Sequence edits in a minibinder against a Pseudomonadota lipoprotein

The target was a lipoprotein from Pseudomonadota, or possibly one domain of it.

Target sequence: MKKIALSLGLSLTALTGCSSMPQTDHIKANHSSAVTVEFVGQGNYSVQPQQGTVSLYAVESRMADVPATLIQQKKVQVSQVPFRVELSLPTDHLKLIRPPVRSDAEVTYYVTWESDMKNLSGKDAIVIDYDRKFPRVTLNGNTQQIYLRETK

Starting binder sequence: QFLLKDPDGKTEYVIDGRKMTKKRLRRVYRRFIKGAKYQVVDELISLFRYFVKENGLPDSALELLEEAREADSVAERKAFLEKVLEVIQ

Predicted structure:
């Protein structure tokens, strides 16, 4: 009992708190940056079950005739339209972009779909309708819609 | 802007359709049509449609592009795209 006050002082509560509190204030959820994409056709319908890849690409908005940079991919199983895909963005994904972008550069994001199945036709061939809307997405926290068209 | 998959099957290219000339359209076509799968051909149809509309070209070119969209095979779609290139010379 006579040395309890000294033990409390030696517990270094301030050191534990200091090292934890500054980092705790800045710790963010690992999924604070994500984009949800909904692939929308004409109404609701089933498709032949298929696995495919949704990919997110980025490019500096003023660039042309250059490769787009792959930012994220997700393999998904699809059996109906519409379907939703959430893509988590890598931390500091802008650093992935080539050629390197300035911190104030405008970046354009695109999504693609590619099925693992070959020779799909009609509604089963999930095809983006570039004529209706270019498959550009905005990282604004809202679900982004990509329009599909039916092929023969 | 258009996103076209390179013949290597891996790389997506950004093509700016707003600054397209007939010569550049032919270059883009030749590069991306070889070995192109259904989706890439469909994207090229959209690029051609944008070019035709942007330059006020005749509705006959748009009709060929509609036929390309409705064709059953990749080979038929390519043939319609080449007819468009002839019409717009």
């Amino acid at each position: 009992m006579k040395k309890i006050a000294l033990s409390l002082g030696l517990s270094l509560t301030a050191l534990t708190g200091c090292s934890s509190m500054p980092q705790t204030d800045h710790i963010k959820a690992n999924h604070s940056s994500a984009v949800t994409v909904e692939f929308v056709g004409q109404g609701n319908y089933s498709v032949q079950p298929q696995q495919g890849t949704v990919s997110l690409y980025a490019v500096e908005s003023r660039m042309a005739d250059v490769p787009a940079t792959l930012i994220q991919q997700k393999k998904v199983q699809v059996s109906q339209v519409p379907f939703r895909v959430e893509l988590s963005l890598p931390t500091d994904h802008l650093k992935l972009i080539r050629p390197p972008v300035r911190s104030d550069a405008e970046v354009t994001y695109y999504v693609t779909w590619e099925s693992d199945m070959k020779n799909l036709s009609g509604k089963d061939a999930i095809v983006i309708d570039y004529d209706r809307k270019f498959p550009r997405v905005t990282l604004n926290g809202n679900t982004q819609q990509i329009y599909l068209r039916e092929t023969k | 802007q258009f996103l076209l998959k390179d013949p290597d099957g891996k790389t997506e290219y950004v093509i700016d359709g707003r600054k397209m000339t007939k010569k550049r359209l032919r270059r883009v076509y030749r590069r991306f049509i070889k070995g192109a799968k259904y989706q890439v051909v469909d994207e090229l149809i959209s690029l051609f449609r944008y070019f035709v509309k942007e330059n006020g070209l005749p509705d006959s070119a748009l009709e060929l592009l509609e036929e390309a969209r409705e064709a059953d095979s990749v080979a038929e779609r390519k043939a319609f795209l080449e007819k468009v290139l002839e019409v717009i010379q």

Binding was never measured; all structures and outcomes described here were computed predictions.

The first mutant, L3T in binder strand 1, had lower predicted affinity than the starting design. L3 had rested against target Y110. Threonine kept that contact, reached target F134 and hydrogen-bonded to target Y130, but binder Q1 lost its hydrogen bond to Y110. The new contacts apparently did not make up for a smaller, more polar side chain.

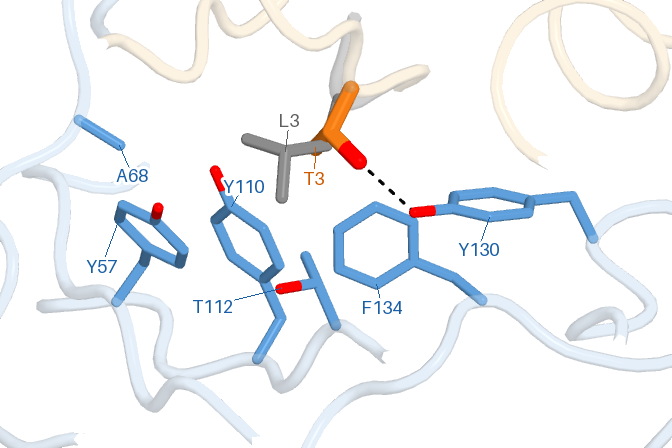
Binder edit L3T near target Y57, Y110, Y130 and F134, with the old side chain gray, the new one orange and target residues blue. Each close-up shows one of several predicted models, with close polar atoms joined by dashes; the text goes by what most predictions agree on, which may be fewer bonds.

Q1M, at the binder's N-terminus, gave much higher predicted affinity and was carried forward. Glutamine had hydrogen-bonded to target Y110 and touched F134, whereas methionine lay against target A64 and Y110, suggesting that this surface suited a flexible nonpolar chain. Binder L3 also gained contact with target Y57, and binder K37 formed a salt bridge with target E114.

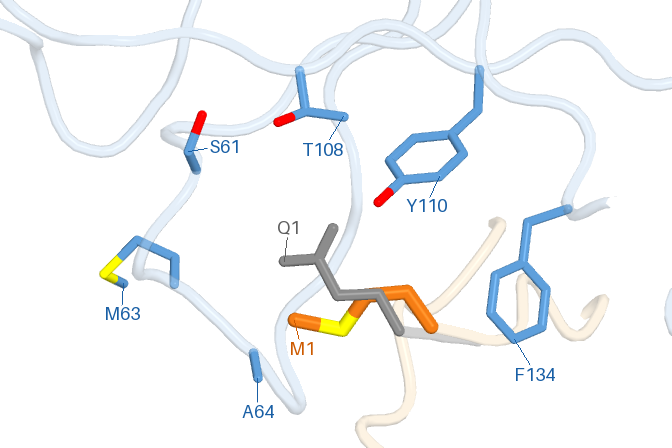
Q1M beside target A64, Y110 and F134.

With F2R in strand 1, predicted affinity was far lower than for the best design so far, the Q1M mutant. F2 had nestled against target Y130 and F134, and with arginine the binder could not be placed reliably. A charged chain was probably a poor substitute for a ring on this aromatic patch.

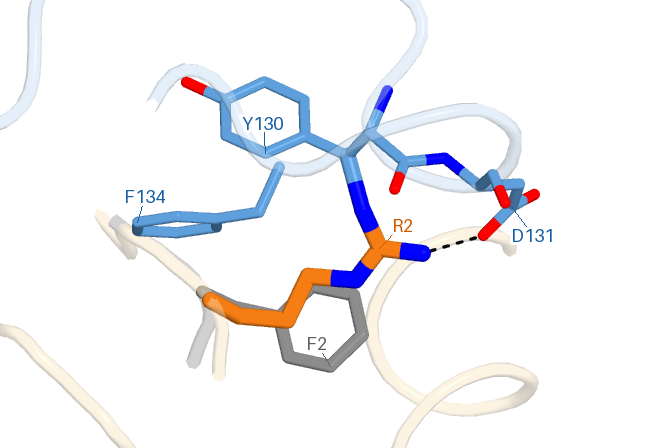
F2R with target Y130, D131 and F134.

R24N/Y38H/R69K, spanning helices 1 to 3, also lowered predicted affinity sharply. Binder R24 and R69 had formed salt bridges with target D65 and D131, respectively, while binder Y38 had covered target G122, A125 and V127. No dependable binding mode emerged. Weaker charge pairing and a smaller ring were plausible causes, but their effects could not be separated.

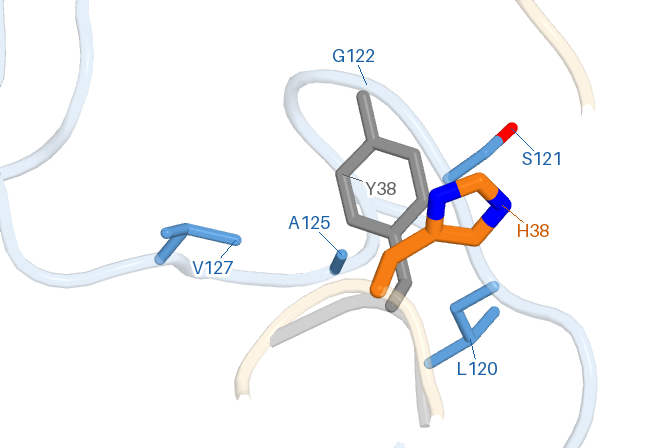
Y38H overlaid on the earlier design's pose, near target G122, A125 and V127.

Predicted affinity was much lower for R24Y/S46H/R69D. The same arginines were replaced, along with S46 in helix 2, which had hydrogen-bonded to target D131 and R149, and the binder's position became uncertain. Aspartate may have repelled target D131, although any of the three edits could have been responsible.

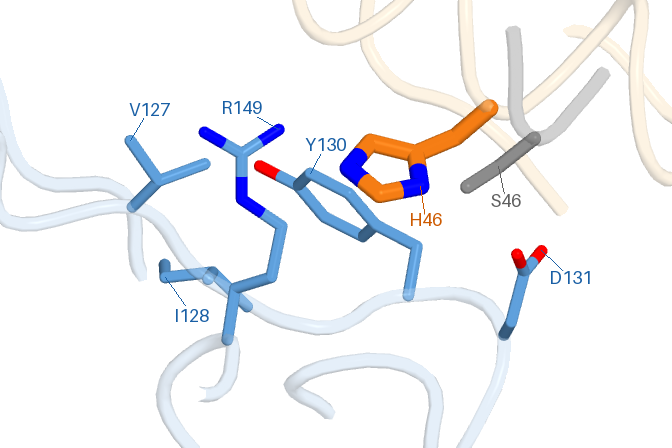
S46H among target Y130, D131 and R149.

The strand 2 edit I15H lowered predicted affinity. Isoleucine had only grazed target D65, and histidine formed a hydrogen bond to it. However, neighboring binder D16 lost its backbone hydrogen bond to D65 and its contact with target A64, and binder Y38 parted from target V127. The new bond seemed to cost more than it contributed.

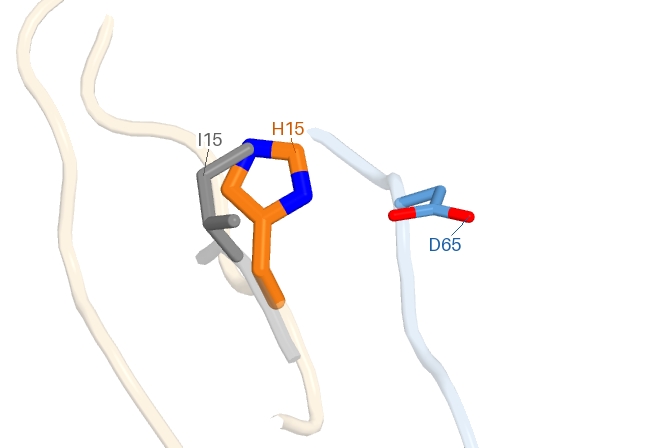
I15H next to target D65.

R49K in helix 2 likewise gave lower predicted affinity. Both side chains formed a salt bridge with target D131, so the local contacts did not explain the result. Farther away, binder Y38 gained contact with target T151, while binder K37 lost its salt bridge to target E114.

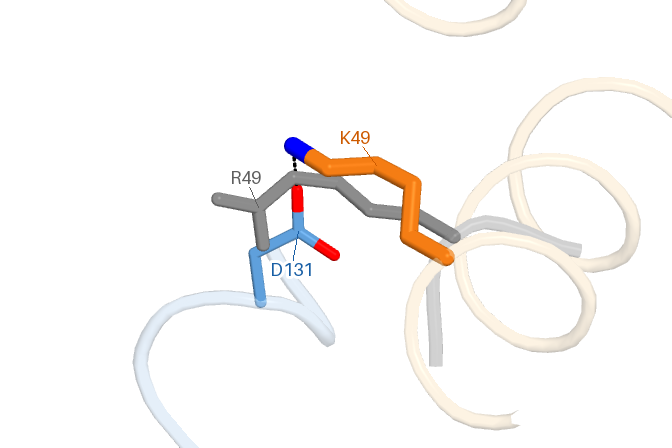
R49K and target D131.

For S46Y, predicted affinity was far lower. Serine's hydrogen bonds to target D131 and R149 gave way to a complex with no trustworthy arrangement. Tyrosine also carries a hydroxyl, but on a bulky ring that probably could not fit so close to these charged residues.

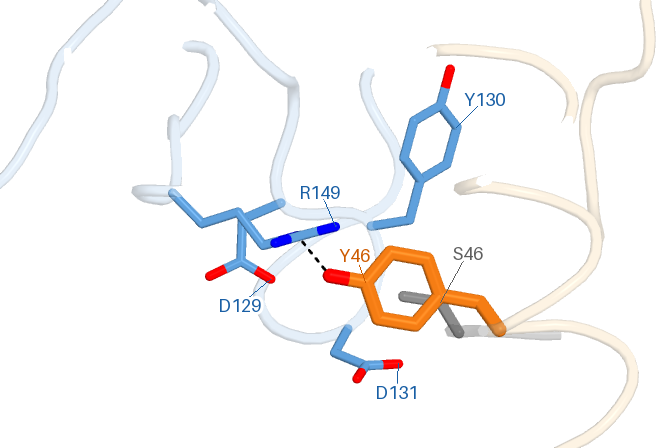
S46Y near target D129, Y130, D131 and R149.

L3Y resulted in much lower predicted affinity. In the best design so far, leucine touched target Y57 and Y110 and made a backbone hydrogen bond to target Y130. Tyrosine instead lay against target Y57 and T112, and the binder shifted, separating its F2 from Y130. Together with L3T, this suggested a preference for a medium-sized aliphatic side chain.

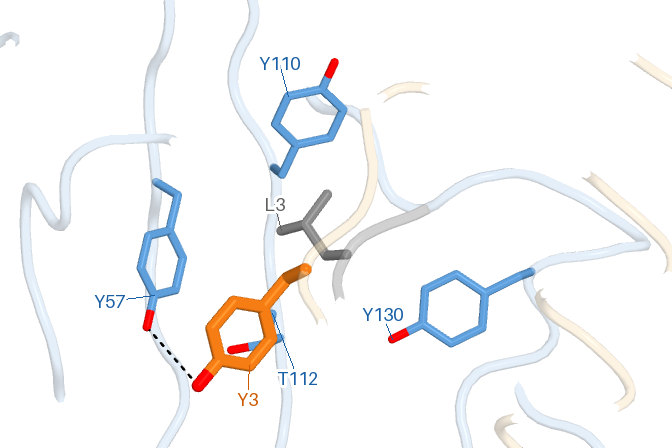
L3Y among target Y57, Y110, T112 and Y130.

Predicted affinity dropped steeply with E12Q in strand 2. Glutamine preserved both the contact with target Y57 and the backbone pairing with target A68, yet the binder moved and its S46 lost the hydrogen bonds to target D131 and R149. Why removing the charge had this effect was unclear from the contacts.

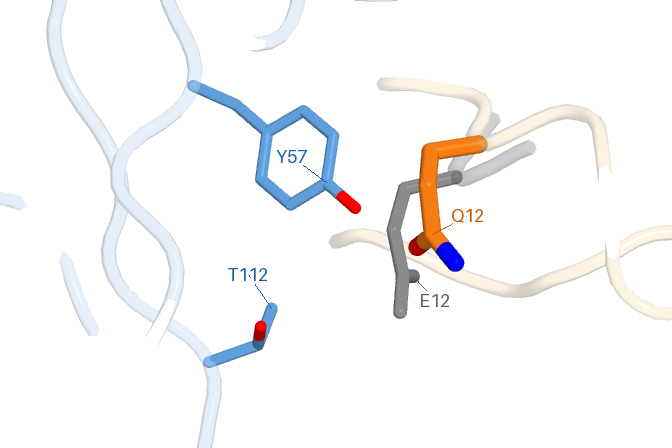
E12Q beside target Y57 and T112.

The helix 2 mutant D42N had far lower predicted affinity. Aspartate had sat against target V127 and formed a salt bridge with target R149; with asparagine, the binder could not be docked with confidence. Because the two side chains are similar in size, the missing negative charge was the likely cause.

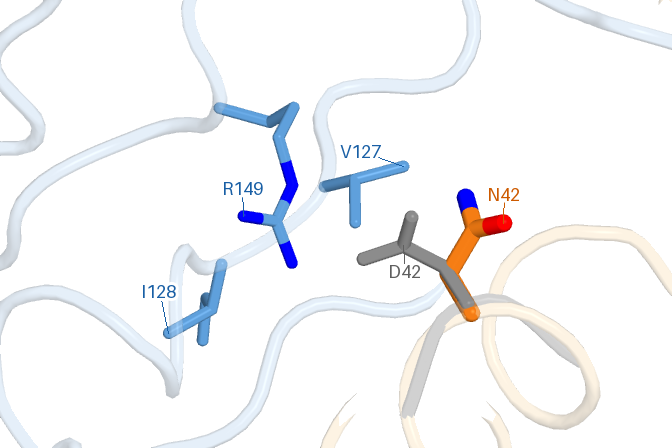
D42N superimposed on the earlier design's pose, with target V127, I128 and R149.

M1G lowered predicted affinity greatly. It removed the side chain that had rested on target A64 and Y110, and left the complex poorly defined. This supported the inference that nonpolar contact at the N-terminus helped to anchor the binder.

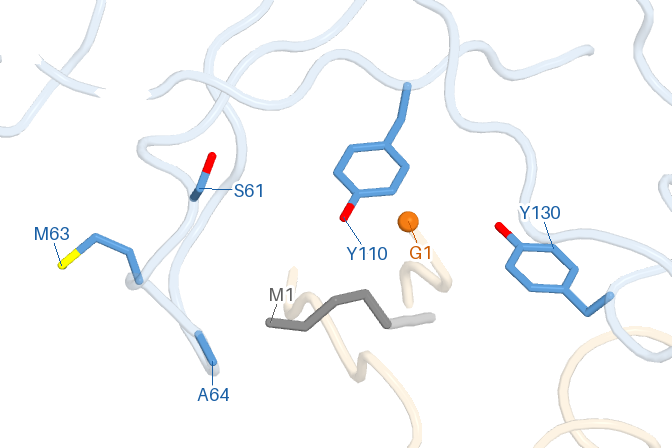
M1G placed on the earlier design's pose, near target A64, Y110 and Y130.

E43Y in helix 2 gave higher predicted affinity, making Q1M/E43Y the best design so far. Glutamate had touched only target Y130. Tyrosine spread across target V127, I128 and Y130 and hydrogen-bonded to the I128 backbone. A ring with a polar tip appeared to suit this largely hydrophobic loop, enough to outweigh the loss of the salt bridge between binder K37 and target E114.

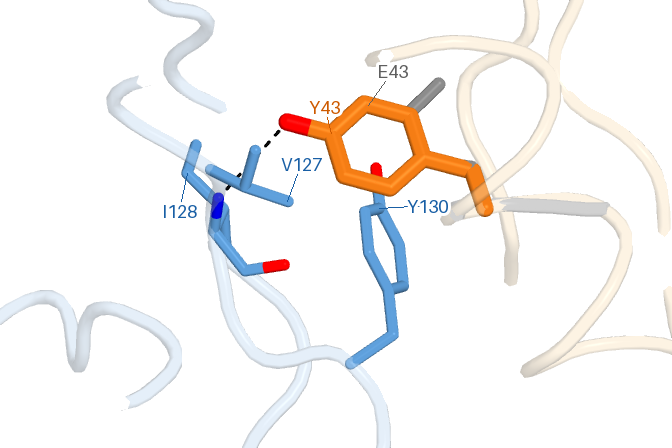
E43Y alongside target V127, I128 and Y130.

Adding G17P/E70A/D72S raised predicted affinity further, and all three edits were kept. Binder position 17, in a loop, went from no stable contact to brushing target F134. A70 in helix 3 gave up glutamate's marginal contact with target K152, and loop position 72 made no lasting contact before or after. Elsewhere, binder K37 regained its salt bridge to target E114, while binder Y38 reached target S121 and hydrogen-bonded to the target G122 backbone. The benefit may have been indirect, perhaps through loop stiffening, but could not be assigned to one edit.

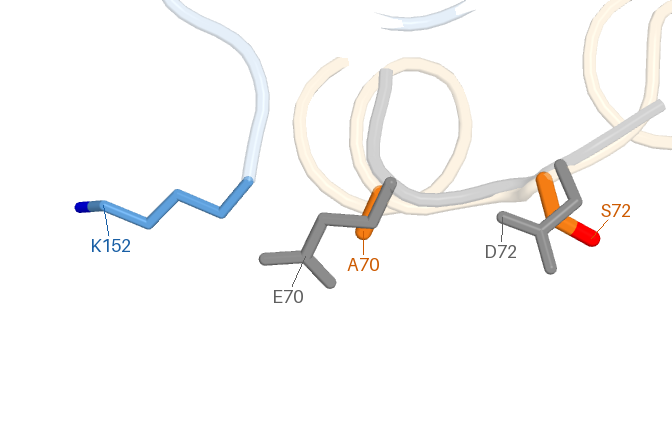
E70A and D72S with target K152.

M1Q/E12P/Y43N had much lower predicted affinity than the best design so far. Binder residue 1 traded target Y110 for F134. P12 retained contact with target Y57 and backbone pairing with A68 but lost target T112, and N43 held only target Y130, giving up V127 and I128. Binder L3 also lost contact with target Y57 and T112. Reduced packing was a plausible explanation, though each edit's share was unresolved.

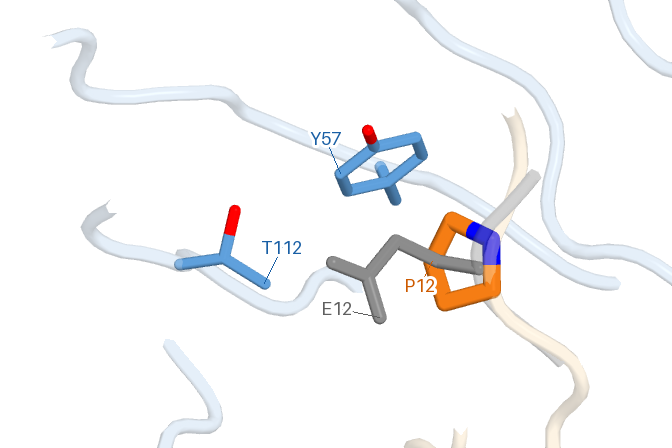
E12P near target Y57 and T112.

The best design overall carried Q1M/G17P/E43Y/E70A/D72S. Its predicted affinity was far higher than that of the starting design, and its interface was modelled with confidence.

Final binder sequence: MFLLKDPDGKTEYVIDPRKMTKKRLRRVYRRFIKGAKYQVVDYLISLFRYFVKENGLPDSALELLEEARAASSVAERKAFLEKVLEVIQ

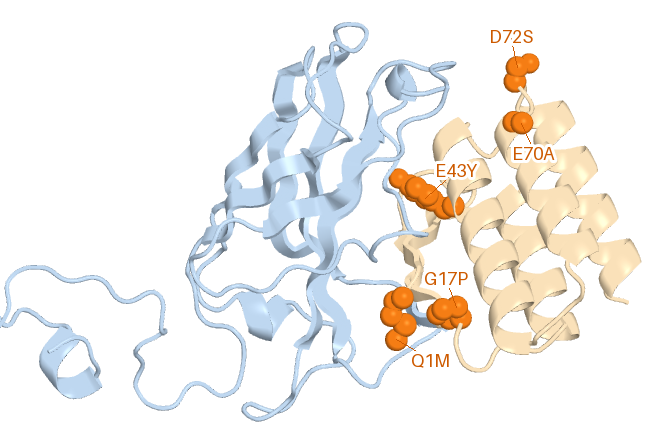
The final complex, with the target pale blue, the binder pale orange and side chains that differ from the start shown as orange spheres.

Taken together, the predictions favored a binder that covered the target's aromatic surface of Y57, Y110, Y130 and F134 with a flexible nonpolar M1, an aromatic F2 and a medium-sized aliphatic L3. Binder E12 and V14 supplied backbone pairing with target D65, V66 and A68, with glutamate preferred to glutamine at 12. On helix 2, tyrosines at 38 and 43 combined packing on the target loop around V127 with hydrogen bonds to its backbone.

The favored polar contacts were an acidic binder D42 facing target R149, a small hydrogen-bonding binder S46 beside target D131 and R149, and binder arginines at 24, facing target D65, and at 49 and 69, facing D131. R24, Y38 and R69 were edited only in combination, so their individual importance remained uncertain. The predictions argued against glycine or glutamine at binder position 1, arginine at 2, threonine or tyrosine at 3, histidine at 15 and bulk at 46, and even against the conservative edits E12Q, D42N and R49K.